Designing a minibinder against a Lamiales serine hydrolase domain-containing protein

A protein surface that combines a β-strand edge with hydrophobic side chains poses a double problem: a partner must offer hydrogen bonds to the polar backbone while shielding the greasy groups from water. This site, on a serine hydrolase domain-containing protein from Lamiales, also had charged residues around its rim. All structures and effects described here were model predictions, untested by experiment.

Target sequence: MENEIRRKPRILCLHSFRTSGRILQKMISRWPENVSGELDLVFAGAPFPAEGKSDVEGIYDPPYFEWFQSDKEFKEFYNFEECLNYLEDFMLKHGPFDGVLARFKLNNSGRRF

Starting 79-residue binder: MKRRKFYIIIEDGDKTIFLKINSEAIDEAKNEEERNKARVEYFKEVLPYIKKGEPEKLPADYSNLSEEEAAKIIIENNS

The predicted pose of the binder on its target:
Amino acid sequence: MENEIRRKPRILCLHSFRTSGRILQKMISRWPENVSGELDLVFAGAPFPAEGKSDVEGIYDPPYFEWFQSDKEFKEFYNFEECLNYLEDFMLKHGPFDGVLARFKLNNSGRRF
Amino acid sequence: MKRRKFYIIIEDGDKTIFLKINSEAIDEAKNEEERNKARVEYFKEVLPYIKKGEPEKLPADYSNLSEEEAAKIIIENNS
Repeated sequence: MENEIRRKPRILCLHSFRTSGRILQKMISRWPENVSGELDLVFAGAPFPAEGKSDVEGIYDPPYFEWFQSDKEFKEFYNFEECLNYLEDFMLKHGPFDGVLARFKLNNSGRRF
Repeated sequence: MKRRKFYIIIEDGDKTIFLKINSEAIDEAKNEEERNKARVEYFKEVLPYIKKGEPEKLPADYSNLSEEEAAKIIIENNS
């Protein structure tokens, strides 16, 4: 398809806690073609393997990932600065992005990206 | 002639938070590369609110839209 005059809006899609880009892509695939086909959807995977159970285990296939890490009580968070650097690098390398779609949770999983 | 806007959609449990970004740094960018950098810097300022589970505290226009409805608005405004 020739689109030199204008390009599809490019949207960075960020999956929720202990899920994956592949899982988010499956969820968004349920949008009508006349919506998803008019966007350039880019699915980033989070940099850290999940360190615990996922709320989607048994529903969506592993592997699962976390954008940043925490203690078991979710009181102290680690590697948030690394998360910021990862997303900055991703957006500069794979951009320009006209938007970001960020999911926080699928099933009331608590605090996550 | 339409200017391409920057949008952020945040799913926070039972609601979608839709931000249409107004930023001097983005608006004043001299070229596409500098505009992309400004958009990245804006998104980095959003991330702490997402981390805290407080995305509703972000200073932007909100509407109570589904993700799909927000996507349609992005398509229409950037067509």

Each mutant carried swaps in the binder and was compared with the template, the best design up to that point.

1. With tyrosine 7 changed to asparagine, isoleucine 74 to phenylalanine and serine 79 to glutamate, the binder was predicted to bind far less strongly. Phe74 added contacts with target Asp98 and Gly99, but the binder shifted and position 7 lost its backbone hydrogen bonds to target Asp98 and Val100. The larger ring may have crowded the strand pairing.

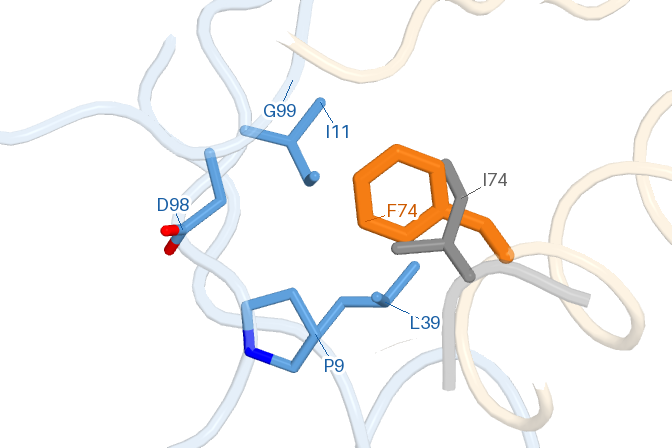
Isoleucine 74 to phenylalanine, with the old side chain gray, the new one orange and target residues, including Pro9, Ile11 and Asp98, blue. Throughout, dashed lines are the polar contacts of just the one model drawn; the discussion ignores those that don't recur across predictions.

2. Arginine 4 to asparagine, tyrosine 7 to leucine and isoleucine 50 to valine: likely a much poorer binder than the template. Positions 7 and 50 kept their contacts, whereas Asn4 lost arginine's salt bridge to target Asp98 and hydrogen bond to the target's Arg7 backbone, a plausible source of the penalty.

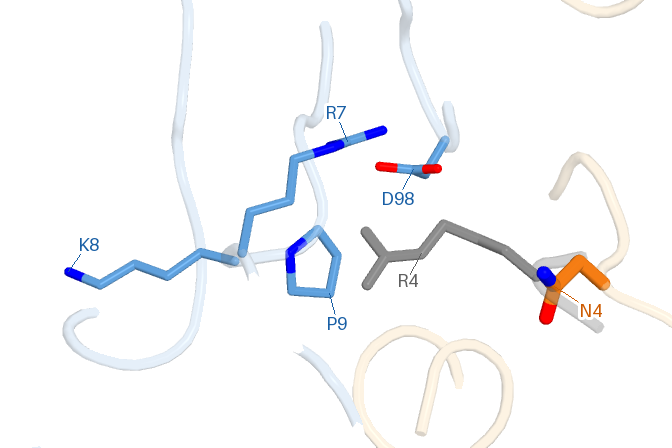
Arginine 4 to asparagine, near target Arg7 and Asp98.

3. In the second helix and tail, leucine 47 to isoleucine, lysine 51 to glutamine and serine 79 to glutamate left predicted binding about as it was. Ile47 lost target Leu87 but retained Phe80, Leu84 and Phe113, while Gln51 exchanged target Phe77 for Phe113. The hydrophobic patch apparently remained adequately covered, and the template stayed unchanged.

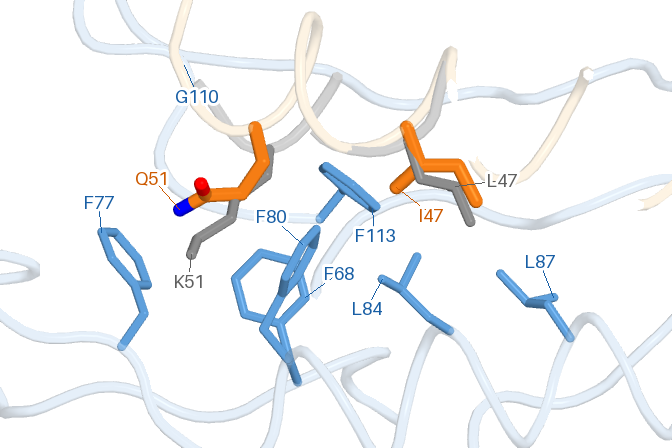
Lysine 51 to glutamine and leucine 47 to isoleucine, near target Phe77, Phe80, Leu87 and Phe113.

4. Swapping aspartate 12 to asparagine, asparagine 36 to glutamine and arginine 39 to histidine was expected to lower affinity. His39 preserved the hydrogen bond to the target's Phe97 backbone but lost the salt bridge to Asp98. Shorter and mostly neutral, histidine probably suited that carboxylate less well.

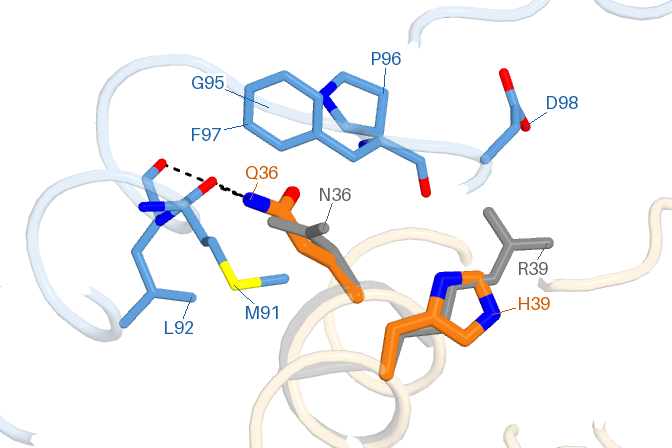
Asparagine 36 to glutamine and arginine 39 to histidine, near target Pro96, Phe97 and Asp98.

5. Against the template, the mutant with lysine 44 to histidine, isoleucine 50 to tyrosine and alanine 71 to methionine was modelled as binding much more weakly. His44 lost the salt bridge to target Glu88, and Tyr50 lost target Phe113. Met71 reached beyond target Trp31 to Ile11, Val35, Leu39 and Leu101, but those extra contacts may have reflected crowding.

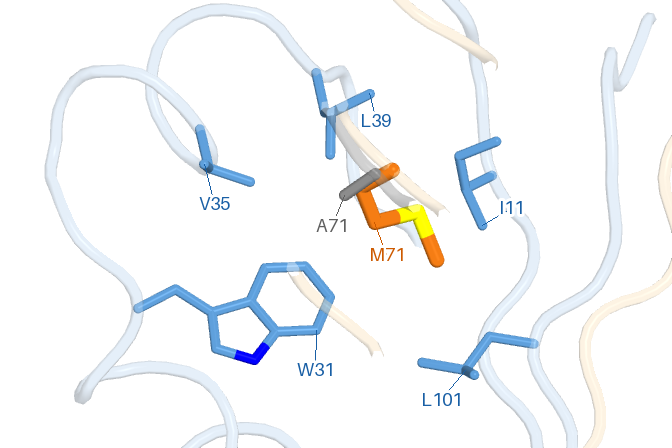
Alanine 71 to methionine, among target Ile11, Trp31, Val35, Leu39 and Leu101.

6. Computed binding after isoleucine 9 to threonine, glutamate 11 to leucine and glycine 13 to valine was far weaker. The backbone bonds to target Val100, Ala102 and Phe104 survived, and Val13 gained packing on target Lys105, Leu106 and Asn107. Binder Glu32 lost its salt bridge to target Arg7, but contacts at the swapped positions offered no clear explanation.

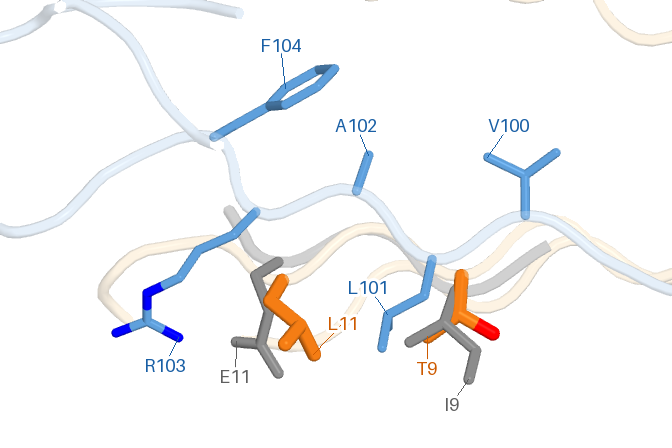
Glutamate 11 to leucine and isoleucine 9 to threonine, along target Val100 through Phe104.

7. With isoleucine 50 changed to valine, glutamate 68 to aspartate and serine 79 to aspartate, the binder was predicted to bind about as strongly. Val50 still lay against target Phe104 and Phe113, and Asp68 kept target Pro32 while adding Trp31. Shorter side chains of similar chemistry seemed tolerated here, though the swaps were not carried forward.

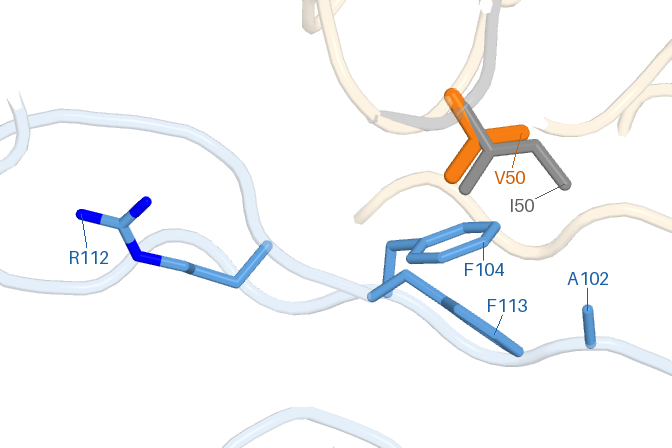
Isoleucine 50 to valine, near target Phe104 and Phe113.

8. Phenylalanine 6 to isoleucine, tyrosine 7 to leucine and isoleucine 10 to leucine: likely a far poorer binder. The mutant could not be placed reliably on the target, so its contacts were unknown. In the template, Phe6 lay over target Asp98, Gly99 and Val100, where a flat ring may have fitted better than a branched chain.

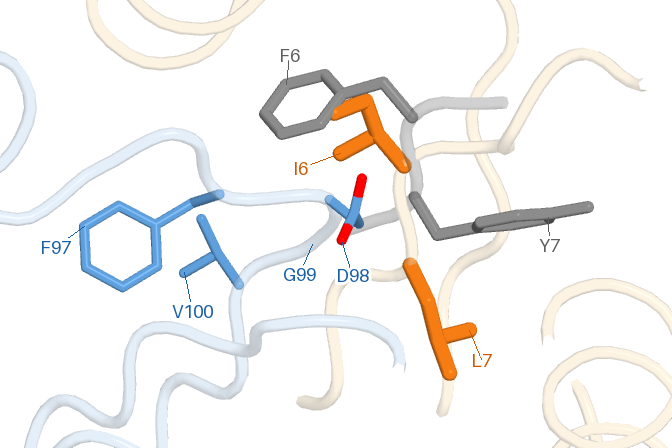
Phenylalanine 6 to isoleucine and tyrosine 7 to leucine, along target Phe97 through Val100.

9. In the first strand and second helix, tyrosine 7 to isoleucine, leucine 47 to valine and isoleucine 50 to phenylalanine weakened predicted binding. Ile7 kept its backbone bonds. The shorter Val47 no longer reached target Leu87 or Phe113, and Phe50 traded target Phe113 for Leu106, suggesting poorer coverage of the hydrophobic patch.

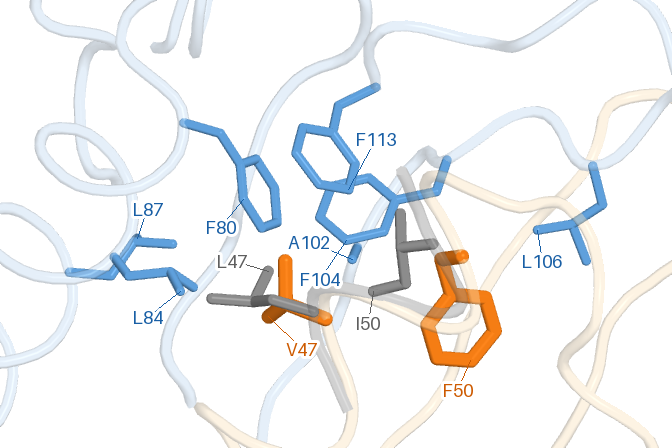
Leucine 47 to valine and isoleucine 50 to phenylalanine, near target Leu87, Phe104 and Phe113.

10. Swapping leucine 47 to arginine, glutamate 67 to lysine and lysine 72 to leucine was expected to lower affinity sharply. Arg47 found a salt bridge with target Glu81 but gave up Phe80, Leu87 and Phe113. The charge reversal at binder position 67 removed the salt bridge to target Arg103. Either mismatch could have contributed.

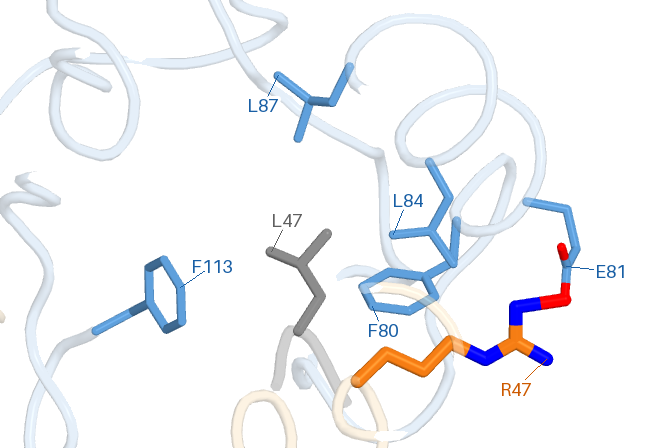
Leucine 47 to arginine, near target Phe80, Glu81 and Leu84.

11. Relative to the template, the mutant with asparagine 36 to phenylalanine, phenylalanine 43 to histidine and leucine 47 to alanine was predicted to bind far more weakly. No dependable bound arrangement emerged. Phe43 had contacted target Leu14, Met91 and Val100, a helical turn from binder Leu47, so shrinking both side chains probably undermined the helix's nonpolar face.

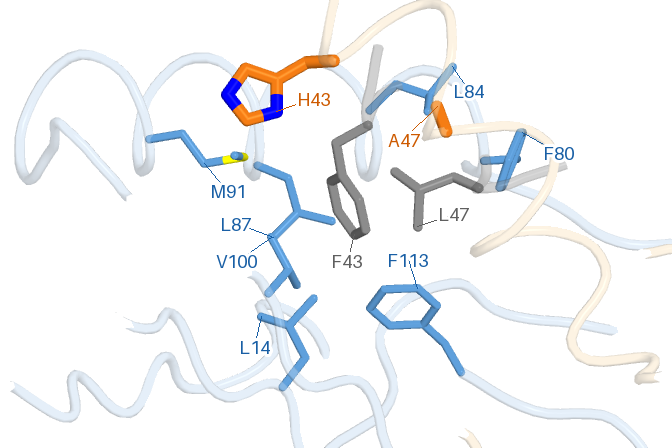
Phenylalanine 43 to histidine and leucine 47 to alanine, overlaid on the template's pose near target Leu14, Leu84 and Met91.

12. Modelled binding after isoleucine 8 to phenylalanine, phenylalanine 43 to glutamate and lysine 51 to methionine was much weaker. The binder moved, and Met51 exchanged target Phe77 for Trp67. Glu43 kept target Met91 but lost Leu14 and Val100, consistent with the cost of putting a carboxylate among hydrophobic groups.

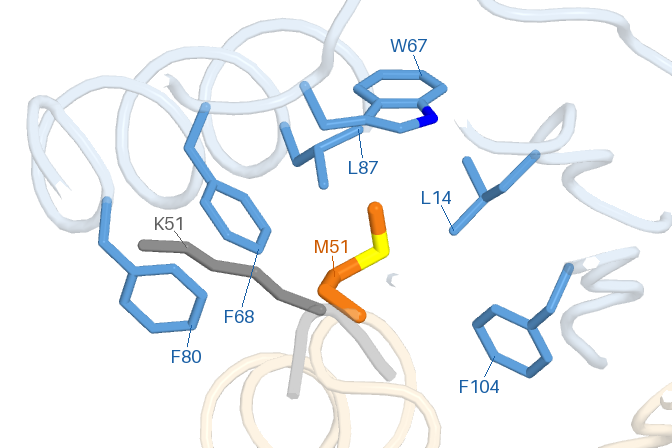
Lysine 51 to methionine, with the template overlaid on the new pose near target Trp67, Phe68 and Phe80.

13. With isoleucine 10 changed to proline, aspartate 12 to asparagine and glutamate 41 to leucine, the binder was expected to bind far less strongly. Leu41 removed a like-charge pairing with target Glu88, but Pro10 lost target Phe104 and the binder shifted, parting its Arg4 from target Asp98. Proline lacks a backbone NH and may have distorted the strand.

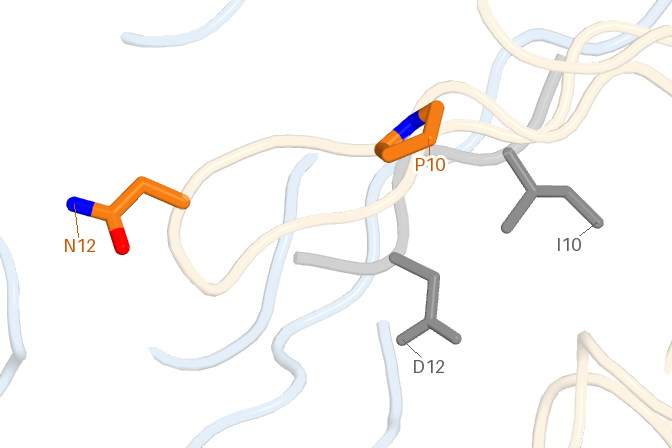
Isoleucine 10 to proline and aspartate 12 to asparagine, with the template overlaid on the new pose and no target residue near enough to draw.

14. Isoleucine 10 to methionine, glycine 13 to proline and valine 40 to leucine: likely a much poorer binder than the template. Met10 lost target Phe104, Leu40 traded target Leu92 for Leu87, and binder Arg39 lost its salt bridge to target Asp98. Extra bulk at position 40 or a stiffer loop may have disturbed the fit.

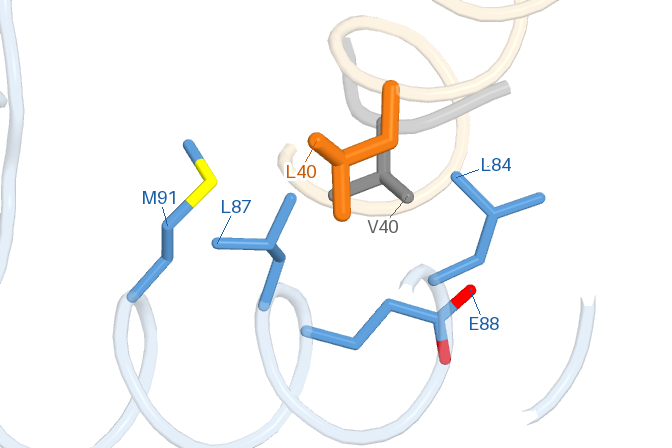
Valine 40 to leucine, with the template overlaid on the new pose near target Leu87, Glu88 and Met91.

15. In two helices and a loop, isoleucine 26 to leucine, proline 48 to threonine and proline 55 to glutamate strengthened predicted binding, and this mutant became the template. Glu55 gained contact with target Leu106, Thr48 only grazed target Phe80 where proline had rested, and Leu26 made no lasting contact. Replacing the prolines may have relaxed the backbone, but no swap was tested alone.

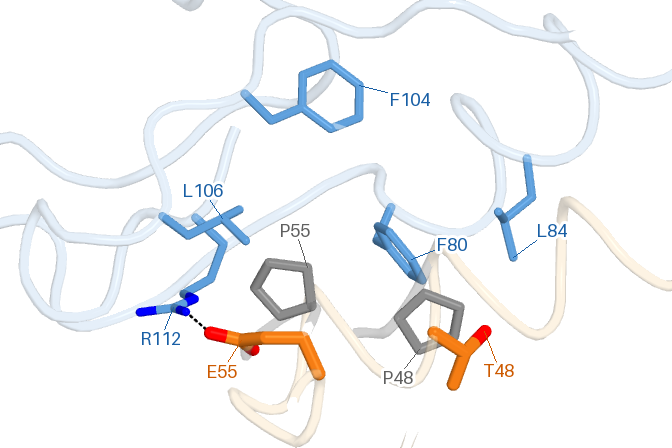
Proline 55 to glutamate and proline 48 to threonine, near target Phe80, Leu84 and Leu106.

16. Swapping asparagine 22 to lysine, valine 46 to alanine and serine 79 to arginine was expected to raise affinity, and all three entered the template. Ser79 had merely brushed target Arg6, whereas Arg79 formed a salt bridge with target Glu38. That pairing plausibly helped, although positions 22 and 46, without stable target contacts, could have acted through the fold.

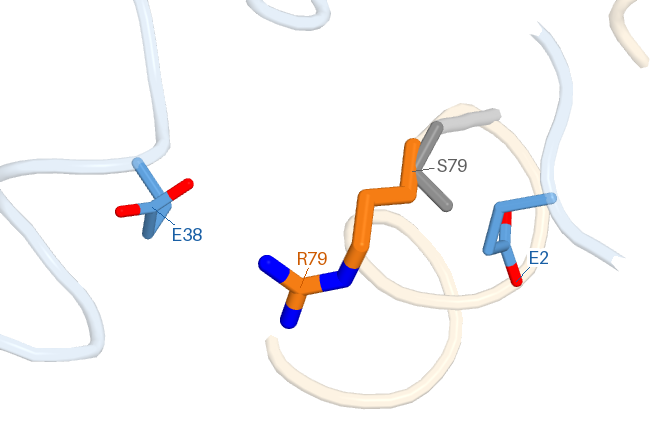
Serine 79 to arginine, near target Glu2 and Glu38.

17. The mutant with lysine 2 to leucine, tyrosine 7 to serine and threonine 48 to valine was predicted to bind about as well as the template, which was retained. Leu2 lost a hydrogen bond to target Arg6, and Val48 still skimmed target Phe80 and Leu84. Ser7 kept the backbone bonds to target Asp98 and Val100, suggesting that this pairing did not require tyrosine's ring.

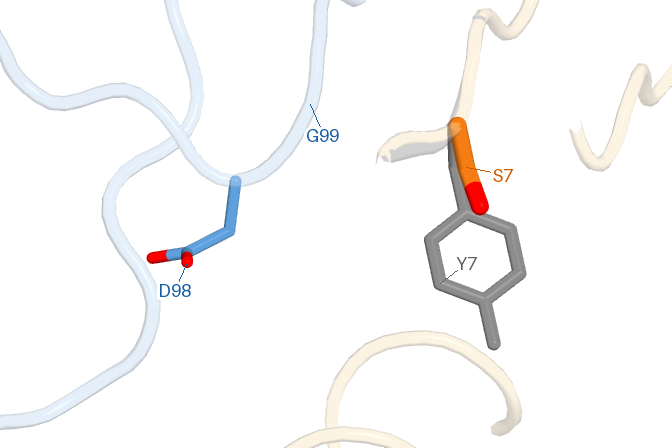
Tyrosine 7 to serine, near target Asp98 and Gly99.

The best predicted design was mutant 16, which differed from the start by Lys22, Leu26, Ala46, Thr48, Glu55 and Arg79.

Final sequence: MKRRKFYIIIEDGDKTIFLKIKSEALDEAKNEEERNKARVEYFKEALTYIKKGEEEKLPADYSNLSEEEAAKIIIENNR

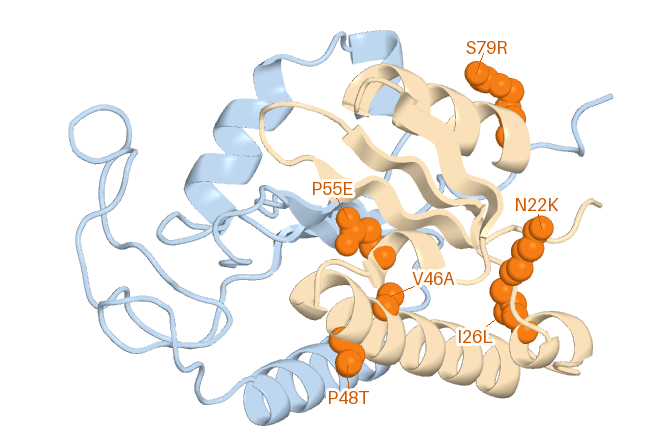
The final complex, with the target pale blue, the binder pale orange and side chains that differ from the start as orange spheres.

The predictions favored a binder whose positions 7, 9 and 11 paired through their backbone with the target stretch from Asp98 to Phe104. Beside that strand, they favored aromatic rings at binder positions 6 and 43, leucine or isoleucine at 47, and isoleucine or valine at 50. At the rim they favored complementary charges: binder Arg4 and Arg39 near target Asp98, and binder Lys44, Glu55, Glu67 and Arg79 opposite target Glu88, Arg111, Arg103 and Glu38, respectively. The swaps came in groups, so individual preferences remained inferences. The models argued against polar replacements at binder position 43, small or charged residues at 47, aromatic bulk at 50, charge reversal at 67, and proline in or just after the pairing strand.